# A nanobody against an M67 family peptidase

The starting nanobody sat across two helical stretches of its target, an M67 family peptidase from Nitrososphaerota, with CDR3 reaching toward a neighbouring strand. Nothing here was measured: structures and outcomes alike came from computational prediction.

Target sequence: MSEITLLITENQIDTLIRSTKEDFPNESCSLLLGSIVDDEYHVKVLKKMENKAQSEYSFHMDSDELMKVYKWASDNGLDVVGVYHSHSEGSNPSDTDLTFMKINPVIWLIYDVSKSTYRAFLLVQDCLKEIKIKISKD

Starting nanobody: QVQLVESGGGLVQAGGSLRLSCVVSGSYFSLFPKGWYRQAPGKQRELVAAITTDGGTVYVDSVKGRFTISKDNAKKTVYLQMNSLKPEDTADYFCNLIMPLYDPREVWGQGTQVTVSS

Structure prediction before any mutation:
């Protein structure tokens, strides 16, 4: 049917990259909140999360903060459509993350600091697939 | 803020059955998938079964066809029906909410011990 697409604005991308620069050399993470309509994942709100791991190579969220963000999203009629995080070089989800993605498929938006590039992925039938990113001005 | 209380474990002969229960406090039960984990002595805690908010289920191969995960949203309870139990199922069993990028070392209940004798 339609191609799976992440829809995000230039301002939202800039905000995520700025957060990455502020947290460097530690990994930065944000939740992407919005709506899922057919195969379109619309980002409406960004929620920056604290990296409890304090690591260049991994990111662990505080469980209480994560639960509060999920509750807030639900109260405001928003889905958690994805997770943004940065890596100093390359990136793959952890085995734990892949298990979660099988159960709750969300988009992973990954910023590679070394190359200053970003890519989006979704787990489809146990395969990690790269997802089209559509960037709009606003 | 989240409390997890597991129960229903015990000593059972191989081939027997047990039903585990886990009560989750707070208002977060319906927002996340739930999982059952087990930890045998000297081993790492591992996921055994999971149930999504919409009722979908996932099992590790070693328990498929023998274990069934289910939930009751009104009671904020997740269950694990364990049939055809084997000595290798002997472990402490724990439940938890399944969250992305979560450090599982932060919040766990006491667990419930399952011992399967030959």
């Amino acid at each position: 049917m339609s191609e799976i697409t992440l829809l995000i604005t230039e301002n939202q991308i800039d905000t995520l990259i700025r957060s990455t620069k502020e947290d460097f050399p530690n990994e930065s993470c944000s939740l992407l909140l919005g709506s899922i309509v057919d195969d379109e994942y619309h980002v409406k709100v960004l929620k920056k999360m604290e990296n409890k791991a304090q690591s260049e190579y991994s990111f662990h969220m505080d469980s209480d903060e994560l639960m509060k963000v999920y509750k807030w999203a639900s109260d405001n009629g928003l889905d958690v459509v994805g997770v943004y995080h940065s890596h100093s070089e390359g990136s793959n989800p952890s085995d734990t993350d892949l298990t979660f993605m099988k159960i709750n498929p969300v988009i992973w938006l990954i910023y590679d600091v070394s190359k200053s590039t970003y890519r989006a992925f979704l787990l489809v039938q146990d395969c990690l697939k790269e997802i089209k990113i559509k960037i709009s001005k606003d | 803020q989240v409390q997890l209380v597991e129960s229903g474990g015990g000593l059972v002969q191989a081939g027997g059955s047990l039903r585990l229960s886990c009560v989750v406090s707070g208002s977060y039960f319906s927002l996340f998938p739930k999982g059952w984990y087990r930890q045998a002595p000297g081993k790492q805690r591992e996921l055994v079964a999971a149930i999504t908010t919409d009722g979908g289920t996932v099992y590790v191969d070693s328990v498929k066809g023998r274990f069934t995960i289910s939930k009751d949203n009104a009671k904020k309870t997740v269950y694990l029906q364990m049939n055809s139990l084997k000595p290798e199922d002997t472990a402490d069993y724990f439940c938890n909410l399944i969250m992305p990028l979560y450090d599982p070392r932060e919040v766990w209940g006491q667990g419930t011990q399952v011992t399967v004798s030959s």

Numbering is sequential along each chain, not by an antibody scheme. In CDR1, Tyr28, Leu31 and Phe32 covered the target helix bearing Met67, Tyr70 and Lys71. Binder Pro33, Ala50 and Thr52 gathered around target Ile103. In CDR3, Leu101 lay against target Met61 and Trp108 and made a backbone hydrogen bond with Met61.

## The Ile103 patch and the surrounding loops

The first design made the swap A50L in CDR2, where alanine rested on target Ile103. It was expected to reduce affinity. No reliable pose emerged, so the contacts offered no explanation.

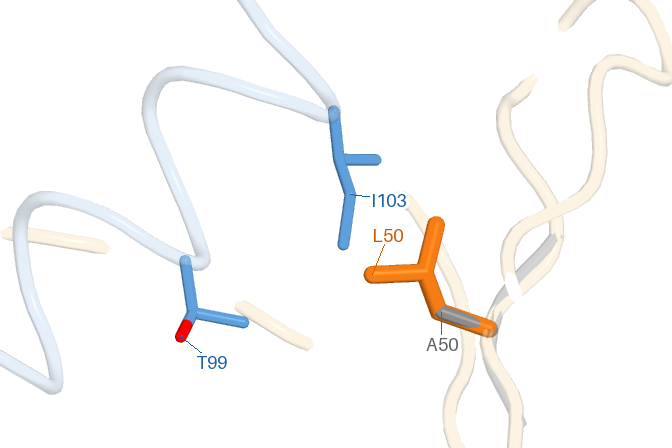
A50L laid onto the earlier pose near target Thr99 and Ile103, with the old side chain gray, the new one orange and target residues blue. The close-ups each come from a single predicted structure, whose polar contacts are dashed; the text goes by what most predictions agree on, which may be fewer bonds.

Y28R/P33S/L101I altered three footholds: Tyr28 on target Met67 and Lys71, Pro33 on target Phe100, Ile103 and Asn104, and Leu101 on target Met61 and Trp108. Predicted affinity fell, leaving the start as the baseline. The pose was uncertain, and no single swap could be blamed.

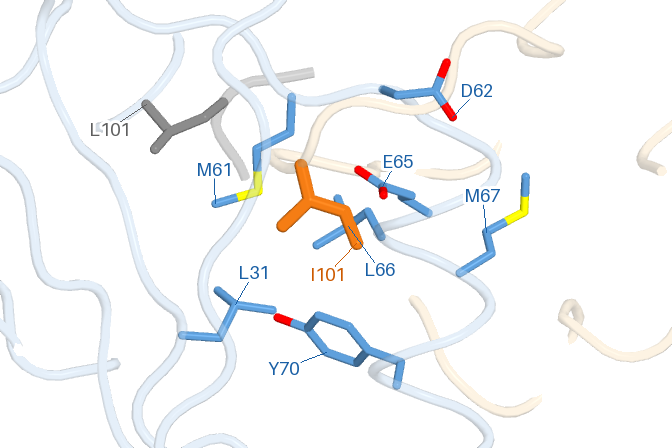
L101I laid onto the earlier pose, near target Leu31, Met61 and Leu66.

## CDR3 around target Met61 and Ser63

Y102V replaced a CDR3 tyrosine that only grazed target Met61. This was expected to enhance affinity and became the baseline. Valine packed against target Ser63, suggesting that a compact side chain suited this spot better than a ring.

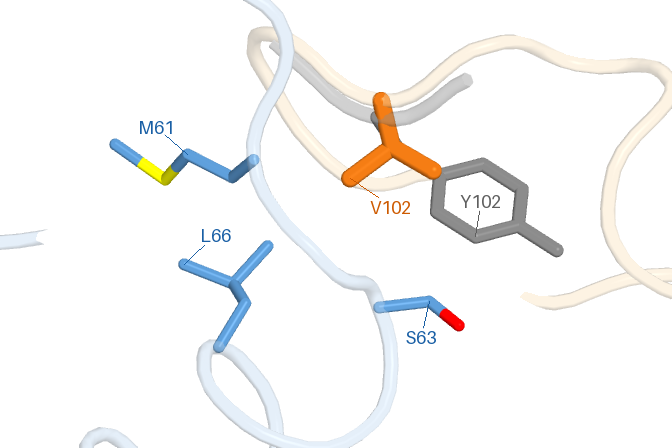
Y102V beside target Met61, Ser63 and Leu66.

Next came F32Y/M99W/L101Y. Phe32 had touched target Met67 and Tyr70, Met99 target Ser63, Leu66 and Met67, and Leu101 target Met61 and Trp108, now with a backbone hydrogen bond to target Asp97 as well. The design was expected to reduce affinity sharply and could not be placed reliably. Three larger side chains may have overcrowded the interface.

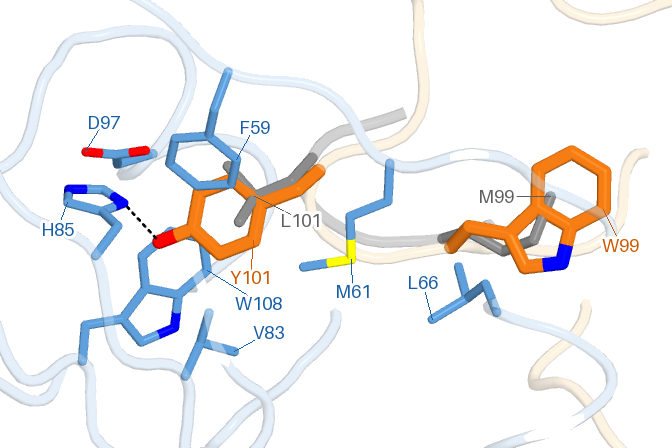
L101Y and M99W among target Phe59, Met61, Leu66 and Trp108.

V102F put a ring where valine met target Ser63. Modelled affinity dropped. Phenylalanine still reached that serine, and binder Pro100 gained target Tyr70, but binder Leu31 lost it and Leu101 lost its backbone bond to target Met61. The bulk probably shifted the loop.

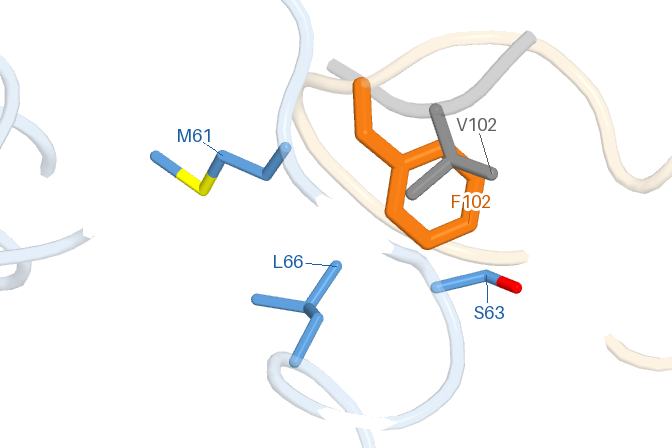
V102F beside target Met61, Ser63 and Leu66.

L97Y/M99L/L101F changed Leu97, which skimmed target Met67, along with Met99 on the same helix and Leu101 on target Met61 and Trp108. The trio was expected to enhance affinity and was carried forward. Tyr97 and Leu99 both packed against target Met67. Phe101 kept both backbone bonds and contacted target Leu31, Phe59, Met61, Val83 and Trp108. Filling that hydrophobic pocket plausibly helped, though the swaps were not tested separately. Elsewhere, binder Leu31, Pro33 and Ala50 lost touch with target Tyr70, Asn104 and Ile103, respectively.

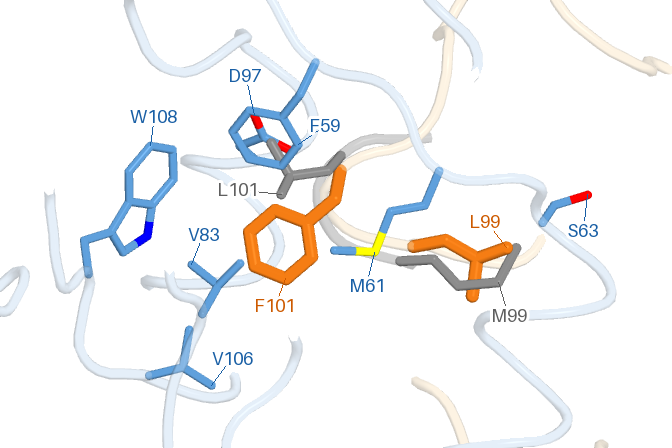
L101F and M99L with target Phe59, Met61, Ser63, Val83 and Trp108.

I98L/F101D exchanged Ile98, which lay on target Thr99 and Phe100, and the phenylalanine in the pocket. A large loss of affinity was predicted, with no dependable pose. Burying a carboxylate among hydrophobic residues is costly and was the likelier cause, although I98L may have contributed.

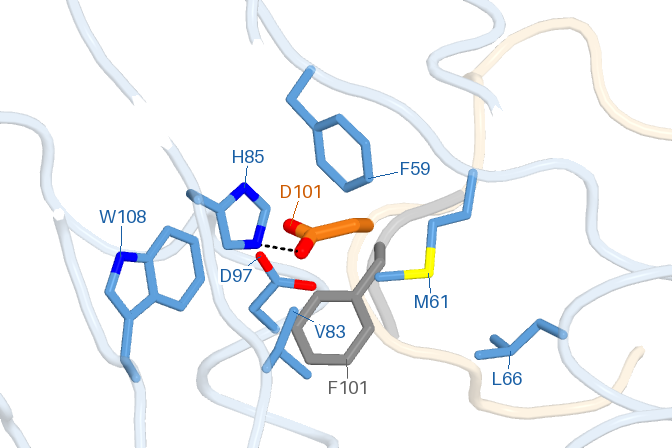
F101D among target Phe59, Met61, Val83, Asp97 and Trp108.

Y28W/L31N/F101L returned the pocket residue to leucine and changed binder Tyr28 and Leu31, both in contact with target Lys71. This too was expected to reduce affinity greatly. Without a trustworthy pose, a less well filled pocket could not be distinguished from a disturbed CDR1.

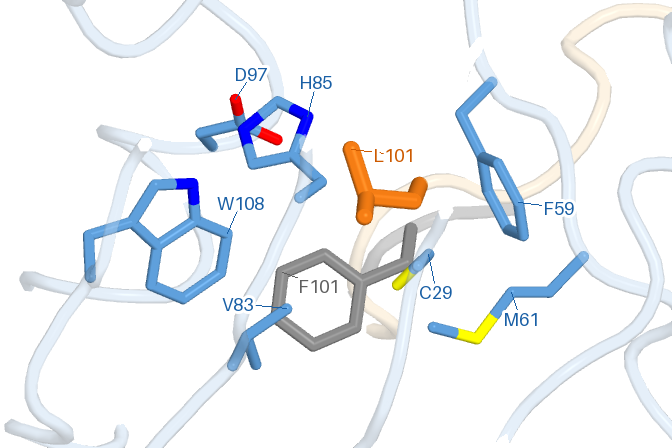
F101L among target Phe59, Met61, Val83 and Trp108.

V102L lengthened the side chain lying on target Ser63. Predicted affinity declined, and valine stayed. Leucine held the serine contact and binder Leu99 gained target Leu66, but Phe101 lost target Leu31 and Pro33 lost target Phe100. As with phenylalanine, extra size at 102 seemed to unsettle contacts elsewhere.

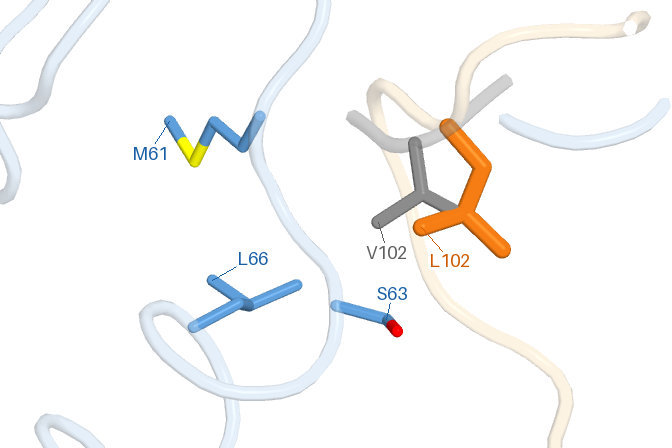
V102L beside target Met61, Ser63 and Leu66.

## The rim and CDR2

S27G/E106D changed two peripheral residues: Ser27 brushed target Lys71, and Glu106 by now barely reached target Ser63. The pair was expected to enhance affinity and joined the baseline. Gly27 only grazed target Met67, and Asp106 had no consistent partner, so direct contacts did not explain the gain.

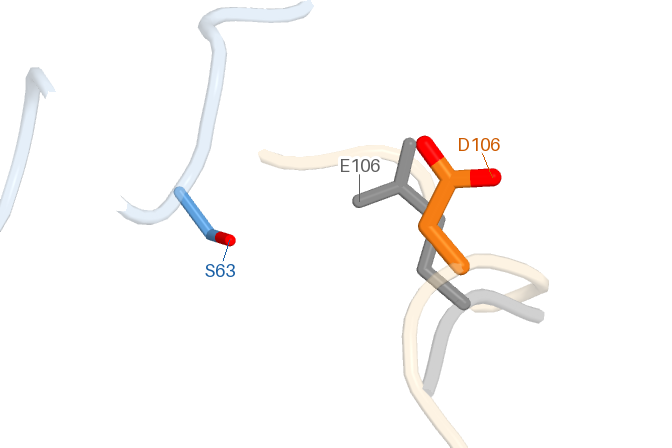
E106D near target Ser63.

A50L was then tried on this baseline, in which Ala50 no longer made steady contact with the target. This time the swap was expected to enhance affinity, and it was kept. Leucine reached target Ile103. Alanine had already touched that residue in the starting design, so the intervening changes may have opened room for a longer hydrophobic side chain.

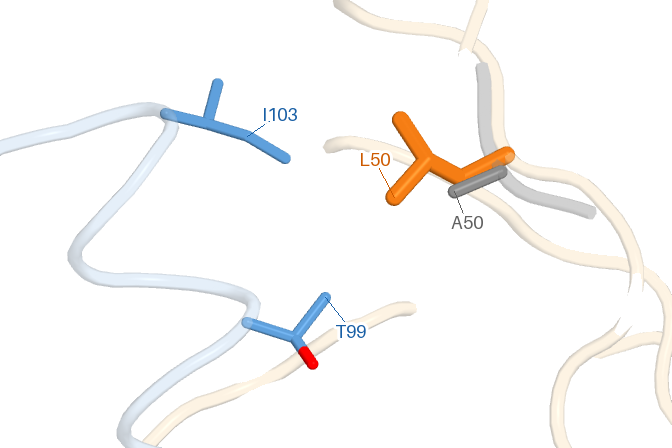
A50L beside target Thr99 and Ile103.

L50A/V102F shortened the leucine on target Ile103 and enlarged the valine on target Ser63. Computed affinity fell steeply. Both new residues retained those partners and binder Leu99 gained target Leu66, but Phe101 lost target Leu31 and Val106. Bulk at 102 may again have disturbed its neighbour, with the smaller residue at 50 possibly adding to the cost.

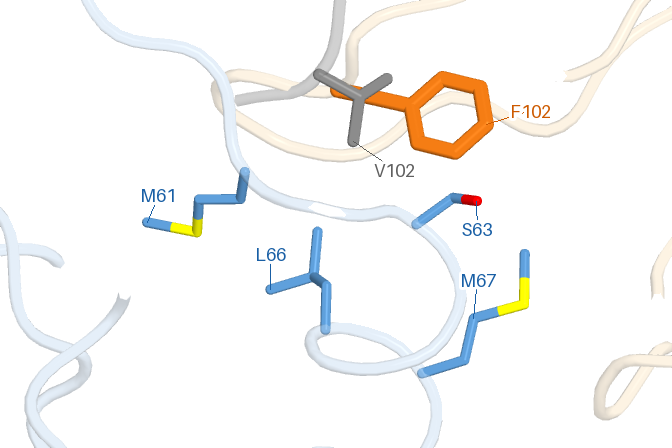
V102F with target Met61, Ser63, Leu66 and Met67.

## The Met67 helix and the adjoining pocket

Y28H/Y97I replaced two tyrosines on target Met67, of which Tyr28 also lay against target Lys68 and Lys71. The design was expected to reduce affinity markedly. His28 lost target Lys68 and Ile97 scarcely reached target Met67, although Leu99 gained target Leu66. Thinner coverage of the helix was the likely cost.

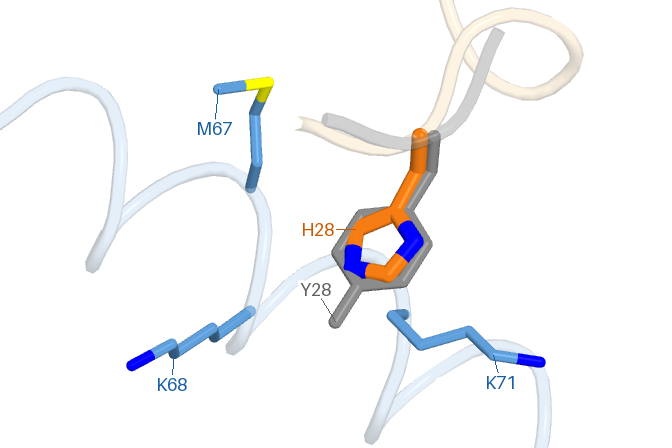
Y28H against target Met67, Lys68 and Lys71.

G27N/F32Y/L50D involved Gly27 at the edge of target Met67, Phe32 on target Met67 and Tyr70, and Leu50 on target Ile103. Much weaker binding was predicted, and the pose was unresolved. A charge facing isoleucine would be a poor match, but either CDR1 swap could also have mattered.

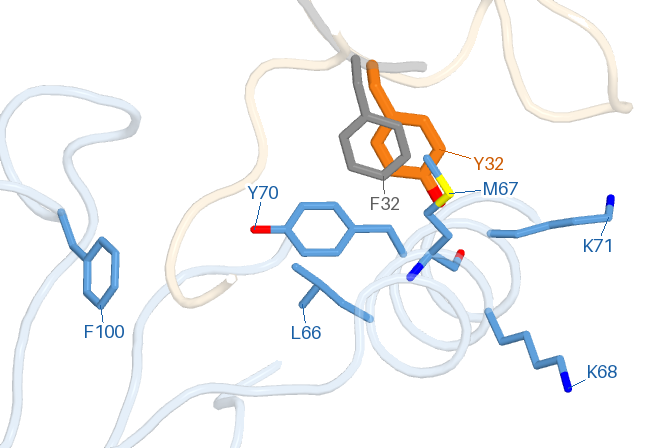
F32Y near target Met67, Tyr70, Lys71 and Phe100.

Y28L changed only the tyrosine spanning target Met67, Lys68 and Lys71. It was expected to reduce affinity. Like histidine, leucine kept two partners and lost target Lys68, suggesting that the longer tyrosine better covered the methionine and the lysines' aliphatic stems.

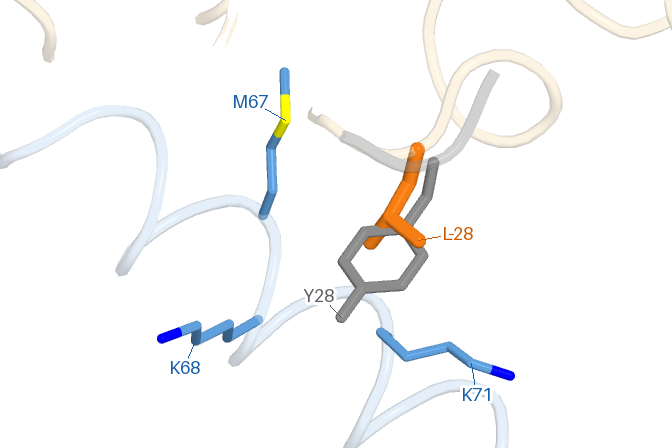
Y28L against target Met67, Lys68 and Lys71.

F101L/V102Y restored the starting residues in place of the pocket phenylalanine and the valine on target Ser63. Predicted affinity dropped far below the baseline. Leu101 touched target Met61, Leu66, Val83 and Trp108, but lost both backbone bonds along with target Leu31, Phe59 and Val106. Tyr102 lay on target Ser63 and Met67. New contacts, including a hydrogen bond from Asp106 to target His60, apparently could not offset a poorly seated loop.

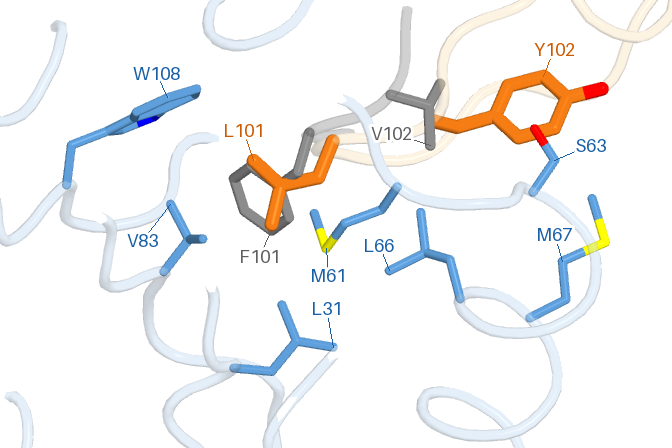
F101L/V102Y with the old binder laid onto the new pose, near target Met61, Ser63, Val83 and Trp108.

## The whole interface

The best design carried S27G/A50L/L97Y/M99L/L101F/Y102V/E106D. Together these swaps were expected to enhance affinity greatly over the start, and the interface was modelled with confidence.

Final nanobody: QVQLVESGGGLVQAGGSLRLSCVVSGGYFSLFPKGWYRQAPGKQRELVALITTDGGTVYVDSVKGRFTISKDNAKKTVYLQMNSLKPEDTADYFCNYILPFVDPRDVWGQGTQVTVSS

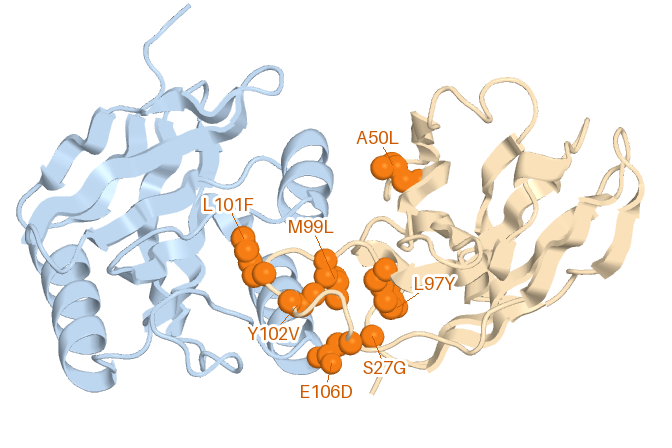
The final complex, with the target pale blue, the binder pale orange and side chains that differ from the start as orange spheres.

The predictions favored a largely hydrophobic interface. At its centre, binder Phe101 filled the pocket lined by target Phe59, Met61 and Trp108, with its backbone bonded to target Met61 and Asp97 and a compact valine next door at 102. Binder Tyr28, Phe32, Tyr97 and Leu99 surrounded target Met67, while Pro33, Ile98 and Pro100 covered target Phe100. Leucine at binder position 50 suited target Ile103, but only in the later background.

The predictions disfavored residues larger than valine at binder position 102 and smaller than tyrosine at 28. Aspartate at 50 or 101 and tyrosine at 32 also looked worth avoiding, though each was seen only alongside other swaps.